# Antibody swaps against a fibronectin type-III domain protein

The target is a fibronectin type-III domain-containing protein from Acidobacteriota, possibly just one domain of it. The site spans strands and loops, mixing acidic, basic and nonpolar side chains.

Target sequence: MDELTPKQCEAIAQNHAIELRFTKPAGLTLEVWRREGDTTGWELIAATTRQRYVDRPTKPGQYYEYRTRAKKGEAVSDFSPSTVVYGK

Starting antibody Fv: VH: DVQLQESGPSLVKPSQTLSLTCSVTGDSIELFEGSWIRKFPGNRLEYMGYVDYDGNTFYNPSLKSRISITRDTSKNQYYLDLNSVTTEDTATYYCANEDLVYWGQGTLVTVSA VL: DIVLTQSPATLSVTPGNSVSLSCRASQSVDSYLHWYQQKSHESPRLLIKFASQRASGIPSRFSGSGSGTDFTLSINSVETEDFGMYFCQQNLTDNYTFGGGTKLEIK

Structure prediction before any mutation:
Amino acid sequence: MDELTPKQCEAIAQNHAIELRFTKPAGLTLEVWRREGDTTGWELIAATTRQRYVDRPTKPGQYYEYRTRAKKGEAVSDFSPSTVVYGK
Amino acid sequence: DVQLQESGPSLVKPSQTLSLTCSVTGDSIELFEGSWIRKFPGNRLEYMGYVDYDGNTFYNPSLKSRISITRDTSKNQYYLDLNSVTTEDTATYYCANEDLVYWGQGTLVTVSA
Amino acid sequence: DIVLTQSPATLSVTPGNSVSLSCRASQSVDSYLHWYQQKSHESPRLLIKFASQRASGIPSRFSGSGSGTDFTLSINSVETEDFGMYFCQQNLTDNYTFGGGTKLEIK
Repeated sequence: MDELTPKQCEAIAQNHAIELRFTKPAGLTLEVWRREGDTTGWELIAATTRQRYVDRPTKPGQYYEYRTRAKKGEAVSDFSPSTVVYGK
Repeated sequence: DVQLQESGPSLVKPSQTLSLTCSVTGDSIELFEGSWIRKFPGNRLEYMGYVDYDGNTFYNPSLKSRISITRDTSKNQYYLDLNSVTTEDTATYYCANEDLVYWGQGTLVTVSA
Repeated sequence: DIVLTQSPATLSVTPGNSVSLSCRASQSVDSYLHWYQQKSHESPRLLIKFASQRASGIPSRFSGSGSGTDFTLSINSVETEDFGMYFCQQNLTDNYTFGGGTKLEIK
């Protein structure tokens, strides 16, 4: 499972959206987790097999932090390092 | 604000191709995924498939030989083609994003001789 | 296909009372189970995502629970605008499936 732990995702602020880009094997499911402050709880916002995910809507100036983990059948990896981005 | 709107014929004859358009306003589909869902009489919902921002598709296996989902980024539109329709394809058709958070209003398509 | 079975098919309730709607999956979908409301002549509205997380703008009287195969949508103190159809939906795989729905109607 540790070998499935995703790399830190890239987060790019777009107009009222955050574009996330992942580096992972094709077809592997990633759970995308988000929080809106560095002290707030994490929320699962998506599960995707793709190399990108767009979180929308997002608020200009709002703190967002993302982390991912891989899922293969019943098994889940550890979480990736998180990425901080402010909405645009 | 992002809005989705379905358009196309409300009546299609059996054996023909059902063709629908989803027009998106308020954002560019270059970063937006398009899904199609239908609701049969009797309130049964069926996910039909998607096209993503890279042009990759998924089709419900029950429809795979008949369905095509495409897009045109210059027109900011998604398309559904369903070939060889029968009366069993009568339904309200919706477009939505991948997460099924943003939905169009739906369009009723009747398949009848 | 992952089959989602909703019960009851119809639920009659007096406004102000609380109700619970059931969705059972034919195999584990972990927490990848979502709840939608659909009123007559409207498109579905996302209520609960990932079993228990309220979608943006959804009143706190709606809550979800469960994991694996057994899931519940709870509506505390039903209001008149809550009447309509409720569907569960799973996205463990790209072949999303929906439950058959529960009609919530006034008693």

All structures and outcomes here are predictions, untested by experiment. Numbering is sequential along each chain. Binder residues are marked VH or VL, and unmarked residues are the target's. Each step is compared with the reference, the best design so far.

## Step 1

What do VH Y53W and VL Y32D do together?

Result: The pair underperforms badly in silico and is discarded. In the reference, VH Tyr53 (CDR-H2) hydrogen-bonds to the Arg52 backbone, while VL Tyr32 (CDR-L1) hydrogen-bonds to Glu31 and rests against Ala47 and Lys71. The variant cannot be placed reliably, so neither swap can be singled out.

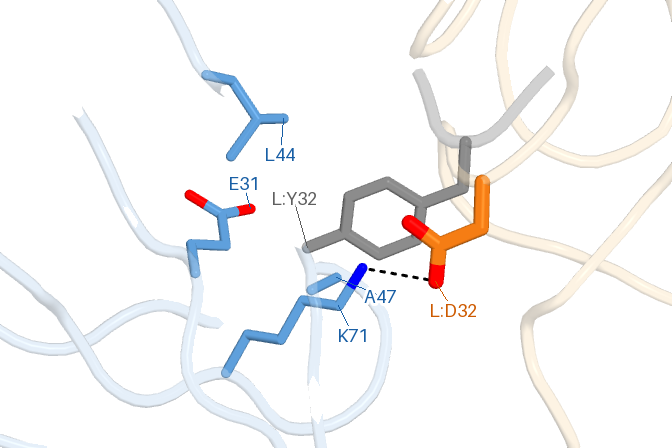
VL Y32D near Glu31, Ala47 and Lys71, with the old side chain gray, the new orange and target residues blue. Here and below, any dashes link polar atoms that lie close in one sampled model; the discussion ignores those that don't recur across predictions.

## Step 2

How do VH D54E and VL Y32R fare?

Result: They are expected to hurt. The longer VH Glu54 loses the aspartate's salt bridge to Arg52, and neighboring VH Tyr53 loses its hydrogen bond. VL Arg32 bonds to the Ala47 backbone but gives up Glu31 and Lys71. Either swap could be responsible.

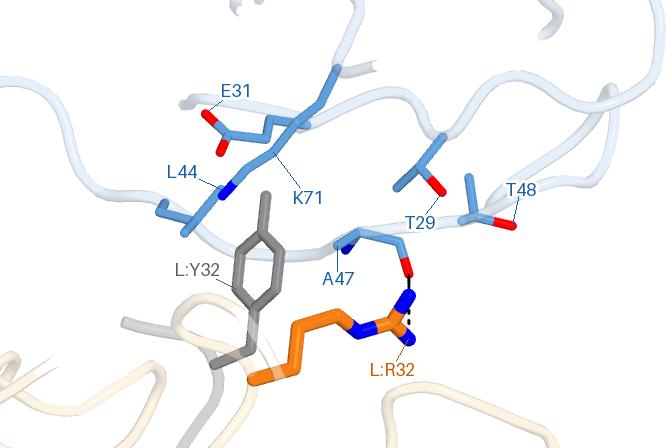
VL Y32R with Glu31, Ala47 and Lys71.

## Step 3

What follows from VH F32M plus VL S28A?

Result: The prediction holds level. VH Met32 (CDR-H1) leans on Arg56 as phenylalanine does, suggesting that a ring is dispensable, though VH Tyr102 loses that contact. VL position 28 stays unengaged.

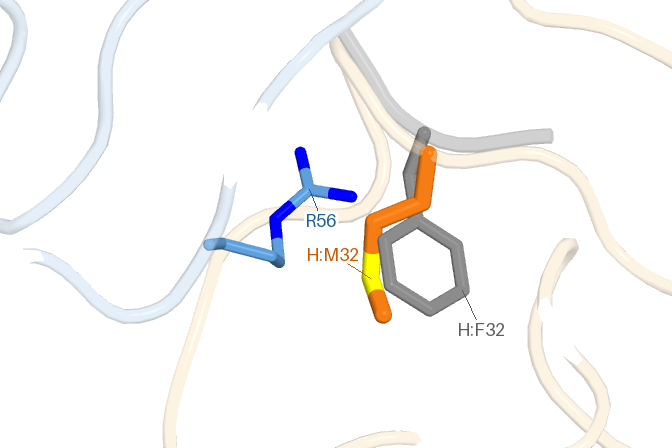
VH F32M beside Arg56.

## Step 4

What happens with VH Y53R and VH E98R?

Result: This variant underperforms in silico. VH Arg53 drops the tyrosine's Arg52 contacts and sits near Arg50, while VH Arg98 (CDR-H3) forfeits the salt bridge to Arg50. The pose shifts, plausibly through charge repulsion, and CDR-H1 loses Arg56.

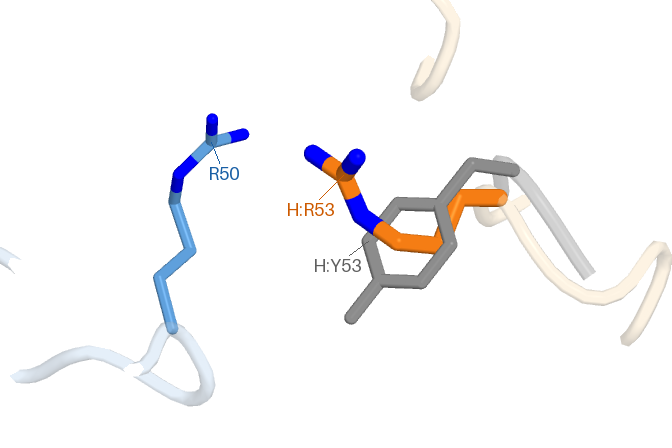
VH Y53R near Arg50, with the old binder laid onto the new pose.

## Step 5

What does VL L92E do alone?

Result: It ties with the reference and is not kept. Glutamate at this previously unengaged CDR-L3 position forms a salt bridge with Lys71, perhaps adding little because VL Asp30 already pairs with that lysine.

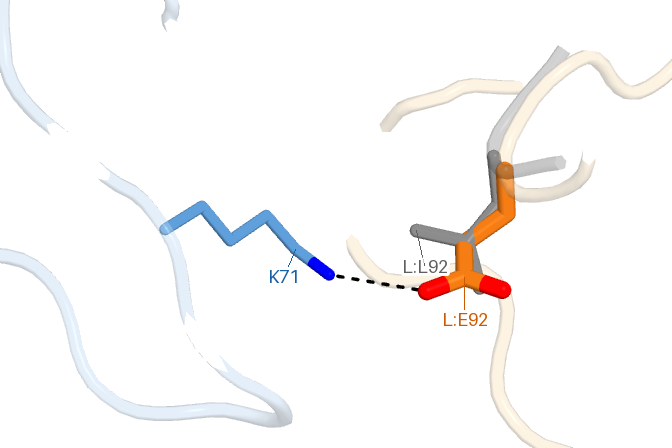
VL L92E beside Lys71.

## Step 6

How do VL S28P and VL L92F compare?

Result: Little change is predicted. Neither position holds a lasting target contact before or after, and VL Tyr32 loses touch with Lys71 at no evident cost.

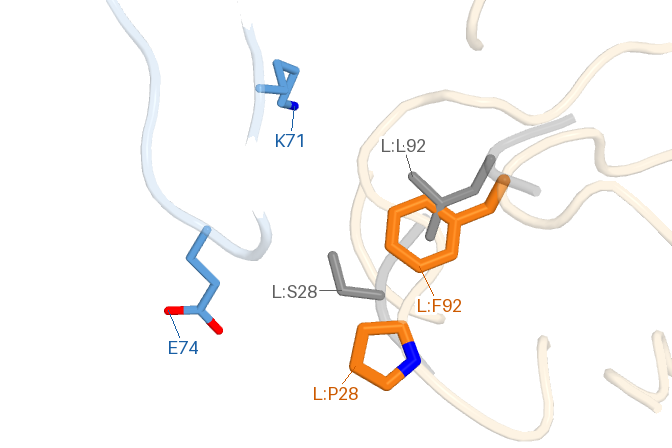
VL S28P and L92F near Lys71 and Glu74.

## Step 7

What comes of VH D52N with VH Y102W?

Result: The combination is expected to hurt. VH Asp52 lies against Arg50, which the uncharged asparagine only grazes. VH Trp102 keeps Arg56 and adds Pro57, but VH Leu31 loses Glu19 and VH Asp99 loses its packing against target Tyr53. Lost charge or added bulk could be the cause.

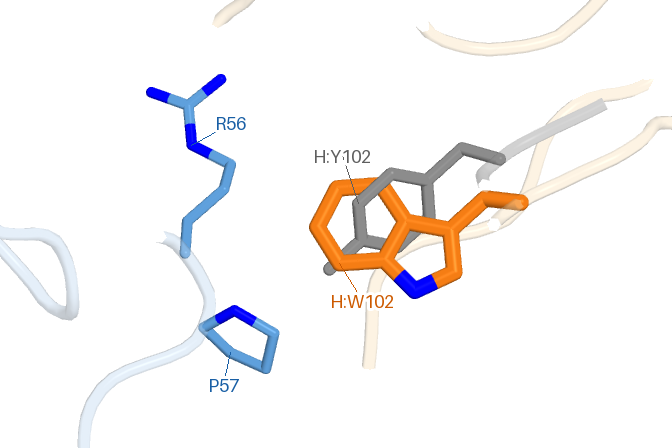
VH Y102W with Arg56 and Pro57.

## Step 8

What is the effect of VL S28R?

Result: It makes no appreciable difference in silico. Unlike serine, arginine reaches Glu74 and forms a salt bridge, but the reference stands.

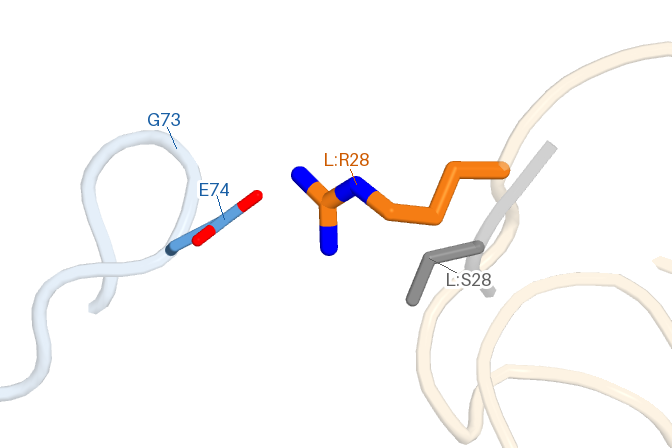
VL S28R near Gly73 and Glu74.

## Step 9

And VL S28R together with VL N91Q?

Result: The pair outperforms the reference in silico and replaces it. VL Arg28 again pairs with Glu74, and VL Gln91 (CDR-L3) hydrogen-bonds to the Ala47 backbone, where asparagine has no steady contact. Since S28R alone is neutral, the glutamine probably matters, by itself or with the arginine.

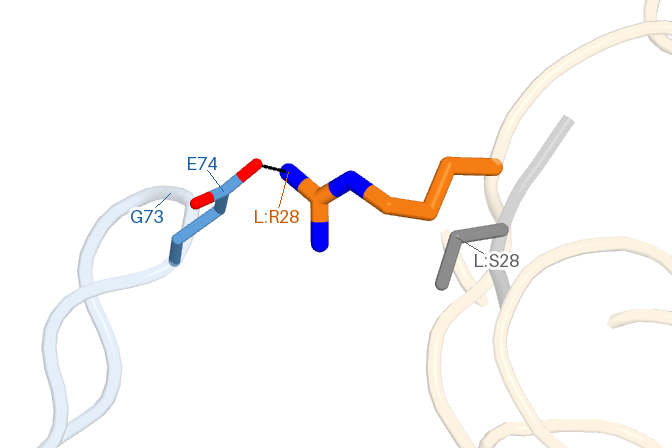
VL S28R near Gly73 and Glu74.

## Step 10

What does VL R28Q change?

Result: The computed outcome is much the same. The Glu74 salt bridge disappears and VH Tyr102 touches Arg56, so that bridge looks optional.

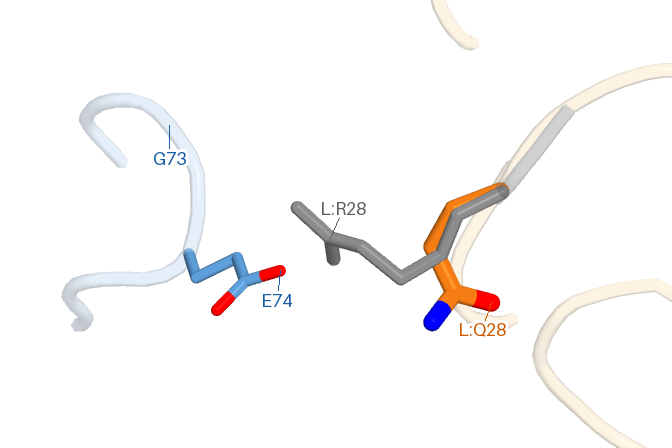
VL R28Q near Gly73 and Glu74.

## Step 11

How does VL Y32E fare?

Result: It is expected to hurt severely. Glutamate gains a salt bridge to Lys71 but loses tyrosine's Glu31 hydrogen bond and Ala47 packing, and VL Asp30 ends up near Glu74. This lone swap suggests that the hydroxyl-bearing ring is worth more than another charge pair.

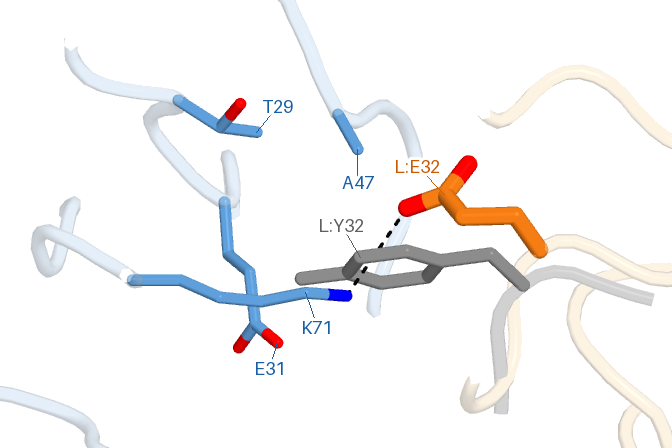
VL Y32E with Glu31, Ala47 and Lys71.

## Step 12

What about VL R28N?

Result: The prediction is again level, and VL Arg28 stays. Asparagine loses Glu74, while VH Glu33 meets Arg50 and VH Tyr102 meets Arg56. The position appears tolerant.

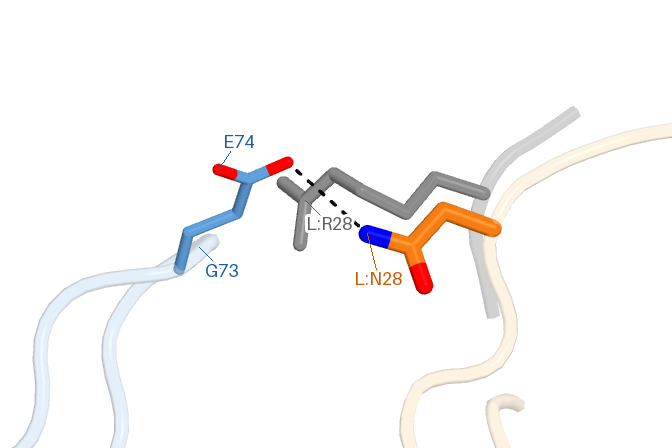
VL R28N near Gly73 and Glu74.

## Step 13

What do VL D30S and VL L92E do together?

Result: They are expected to help, and both are carried forward. The Lys71 salt bridge passes from VL Asp30 to VL Glu92, while VL Ser30 only brushes Lys71 and Glu74. Moving the acid may preserve the attraction while easing repulsion from Glu74. L92E is neutral on the starting design, but D30S is never tried alone.

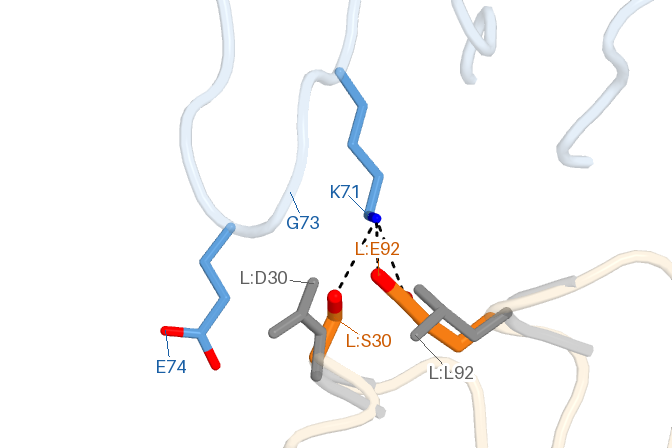
VL D30S and L92E with Lys71 and Glu74.

## Step 14

What follows from VH F32I?

Result: It outperforms the reference in silico and is adopted. Isoleucine lies against Arg56, like phenylalanine. VH Leu31 gains Gln14, and VH Tyr53 meets target Tyr53 and moves its backbone hydrogen bond from Arg52 to Val54, though VH Glu33 and VH Asp52 lose interactions with Arg50. The compact, branched side chain may let neighboring loops settle better.

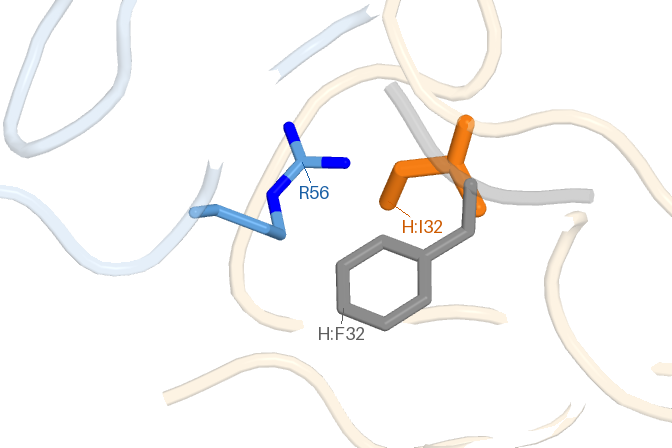
VH F32I beside Arg56.

## Step 15

How do VL Q91N and VL T93N compare?

Result: They draw level in silico and are not kept. VL Asn91 now makes the Ala47 backbone bond too, so glutamine seems unnecessary in this setting. VL position 93 stays unengaged, VH Glu98 gains Thr48 and Arg50, and VH Tyr53 loses its Val54 bond.

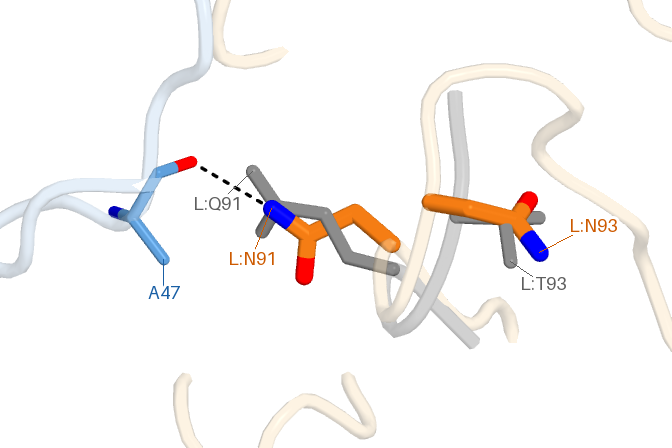
VL Q91N and T93N near Ala47.

## Step 16

What happens with VH D27K and VH L31K?

Result: The variant underperforms drastically in silico. In the reference, VH Asp27 forms a salt bridge with Arg56, and VH Leu31 nestles against Gln14, Glu19 and Val54. No dependable pose emerges with the lysines; repulsion from Arg56 and lost packing are both plausible causes.

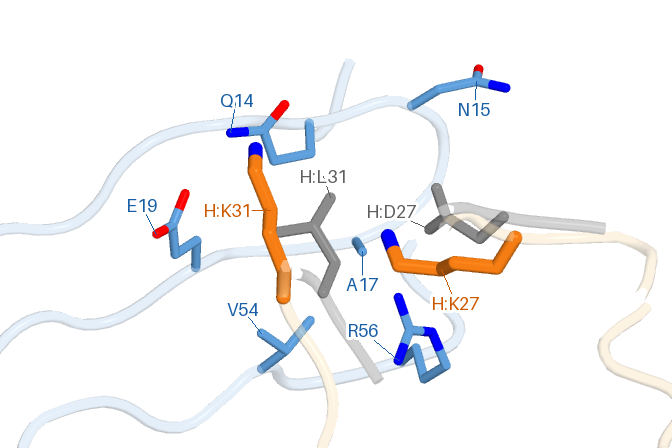
VH L31K and D27K near Gln14, Glu19, Val54 and Arg56, with the variant laid onto the earlier design's pose.

## Step 17

What comes of VH L31G with VH D99S?

Result: These swaps are expected to hurt. VH Gly31 loses leucine's packing and backbone bond to Arg56, merely skimming Arg52. VH Ser99 loses aspartate's hydrogen bond to target Tyr53. VH Asp27 and VH Ile32 also release Arg56, so trimming either side chain may loosen the surrounding interface.

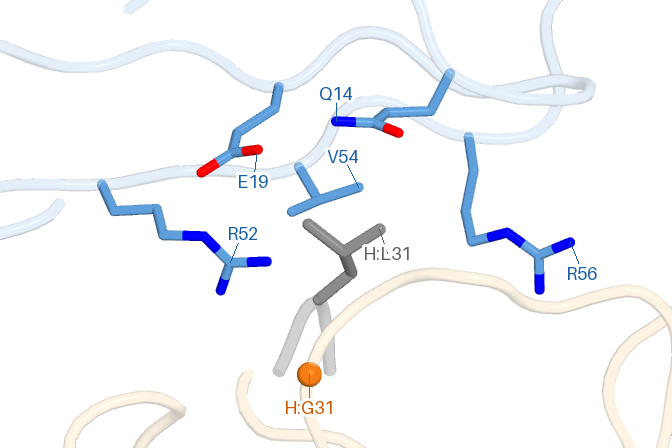
VH L31G with Gln14, Glu19, Arg52, Val54 and Arg56.

## What the predictions favor

The best design comes from step 14 and carries VH F32I with VL S28R, D30S, N91Q and L92E. It far outperforms the start in silico, with a confidently modelled interface.

Final sequence: VH: DVQLQESGPSLVKPSQTLSLTCSVTGDSIELIEGSWIRKFPGNRLEYMGYVDYDGNTFYNPSLKSRISITRDTSKNQYYLDLNSVTTEDTATYYCANEDLVYWGQGTLVTVSA VL: DIVLTQSPATLSVTPGNSVSLSCRASQRVSSYLHWYQQKSHESPRLLIKFASQRASGIPSRFSGSGSGTDFTLSINSVETEDFGMYFCQQQETDNYTFGGGTKLEIK

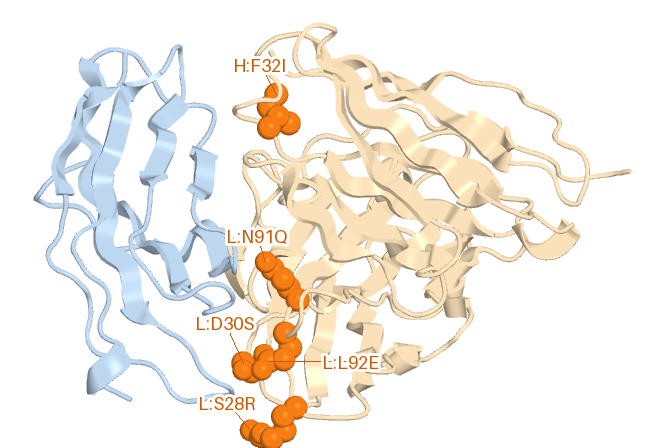
The final complex, target pale blue and binder pale orange, with side chains that differ from the start as orange spheres.

On VH, the predictions favor acids facing the target's arginines: VH Asp27 for Arg56, VH Asp54 for Arg52, and VH Glu33 and VH Asp52 around Arg50. VH Leu31 and VH Ile32 supply aliphatic packing, VH Tyr53 lies along the Arg52–Val54 strand, and VH Asp99 bonds to target Tyr53. Apart from VH Ile32, these preferences rest on contacts and paired swaps.

On VL, they favor tyrosine at 32 for Glu31 and Ala47, an amide at 91 that reaches the Ala47 backbone, and serine at 30 combined with glutamate at 92 for Lys71. VL Phe50 covers Leu44–Ala47 but is never varied, while VL position 28 accepts many side chains.

The models argue against charge at VL position 32, basic residues facing the arginines, and trimming VH Leu31 and VH Asp99 together. An extra salt bridge alone brings no predicted gain in these steps.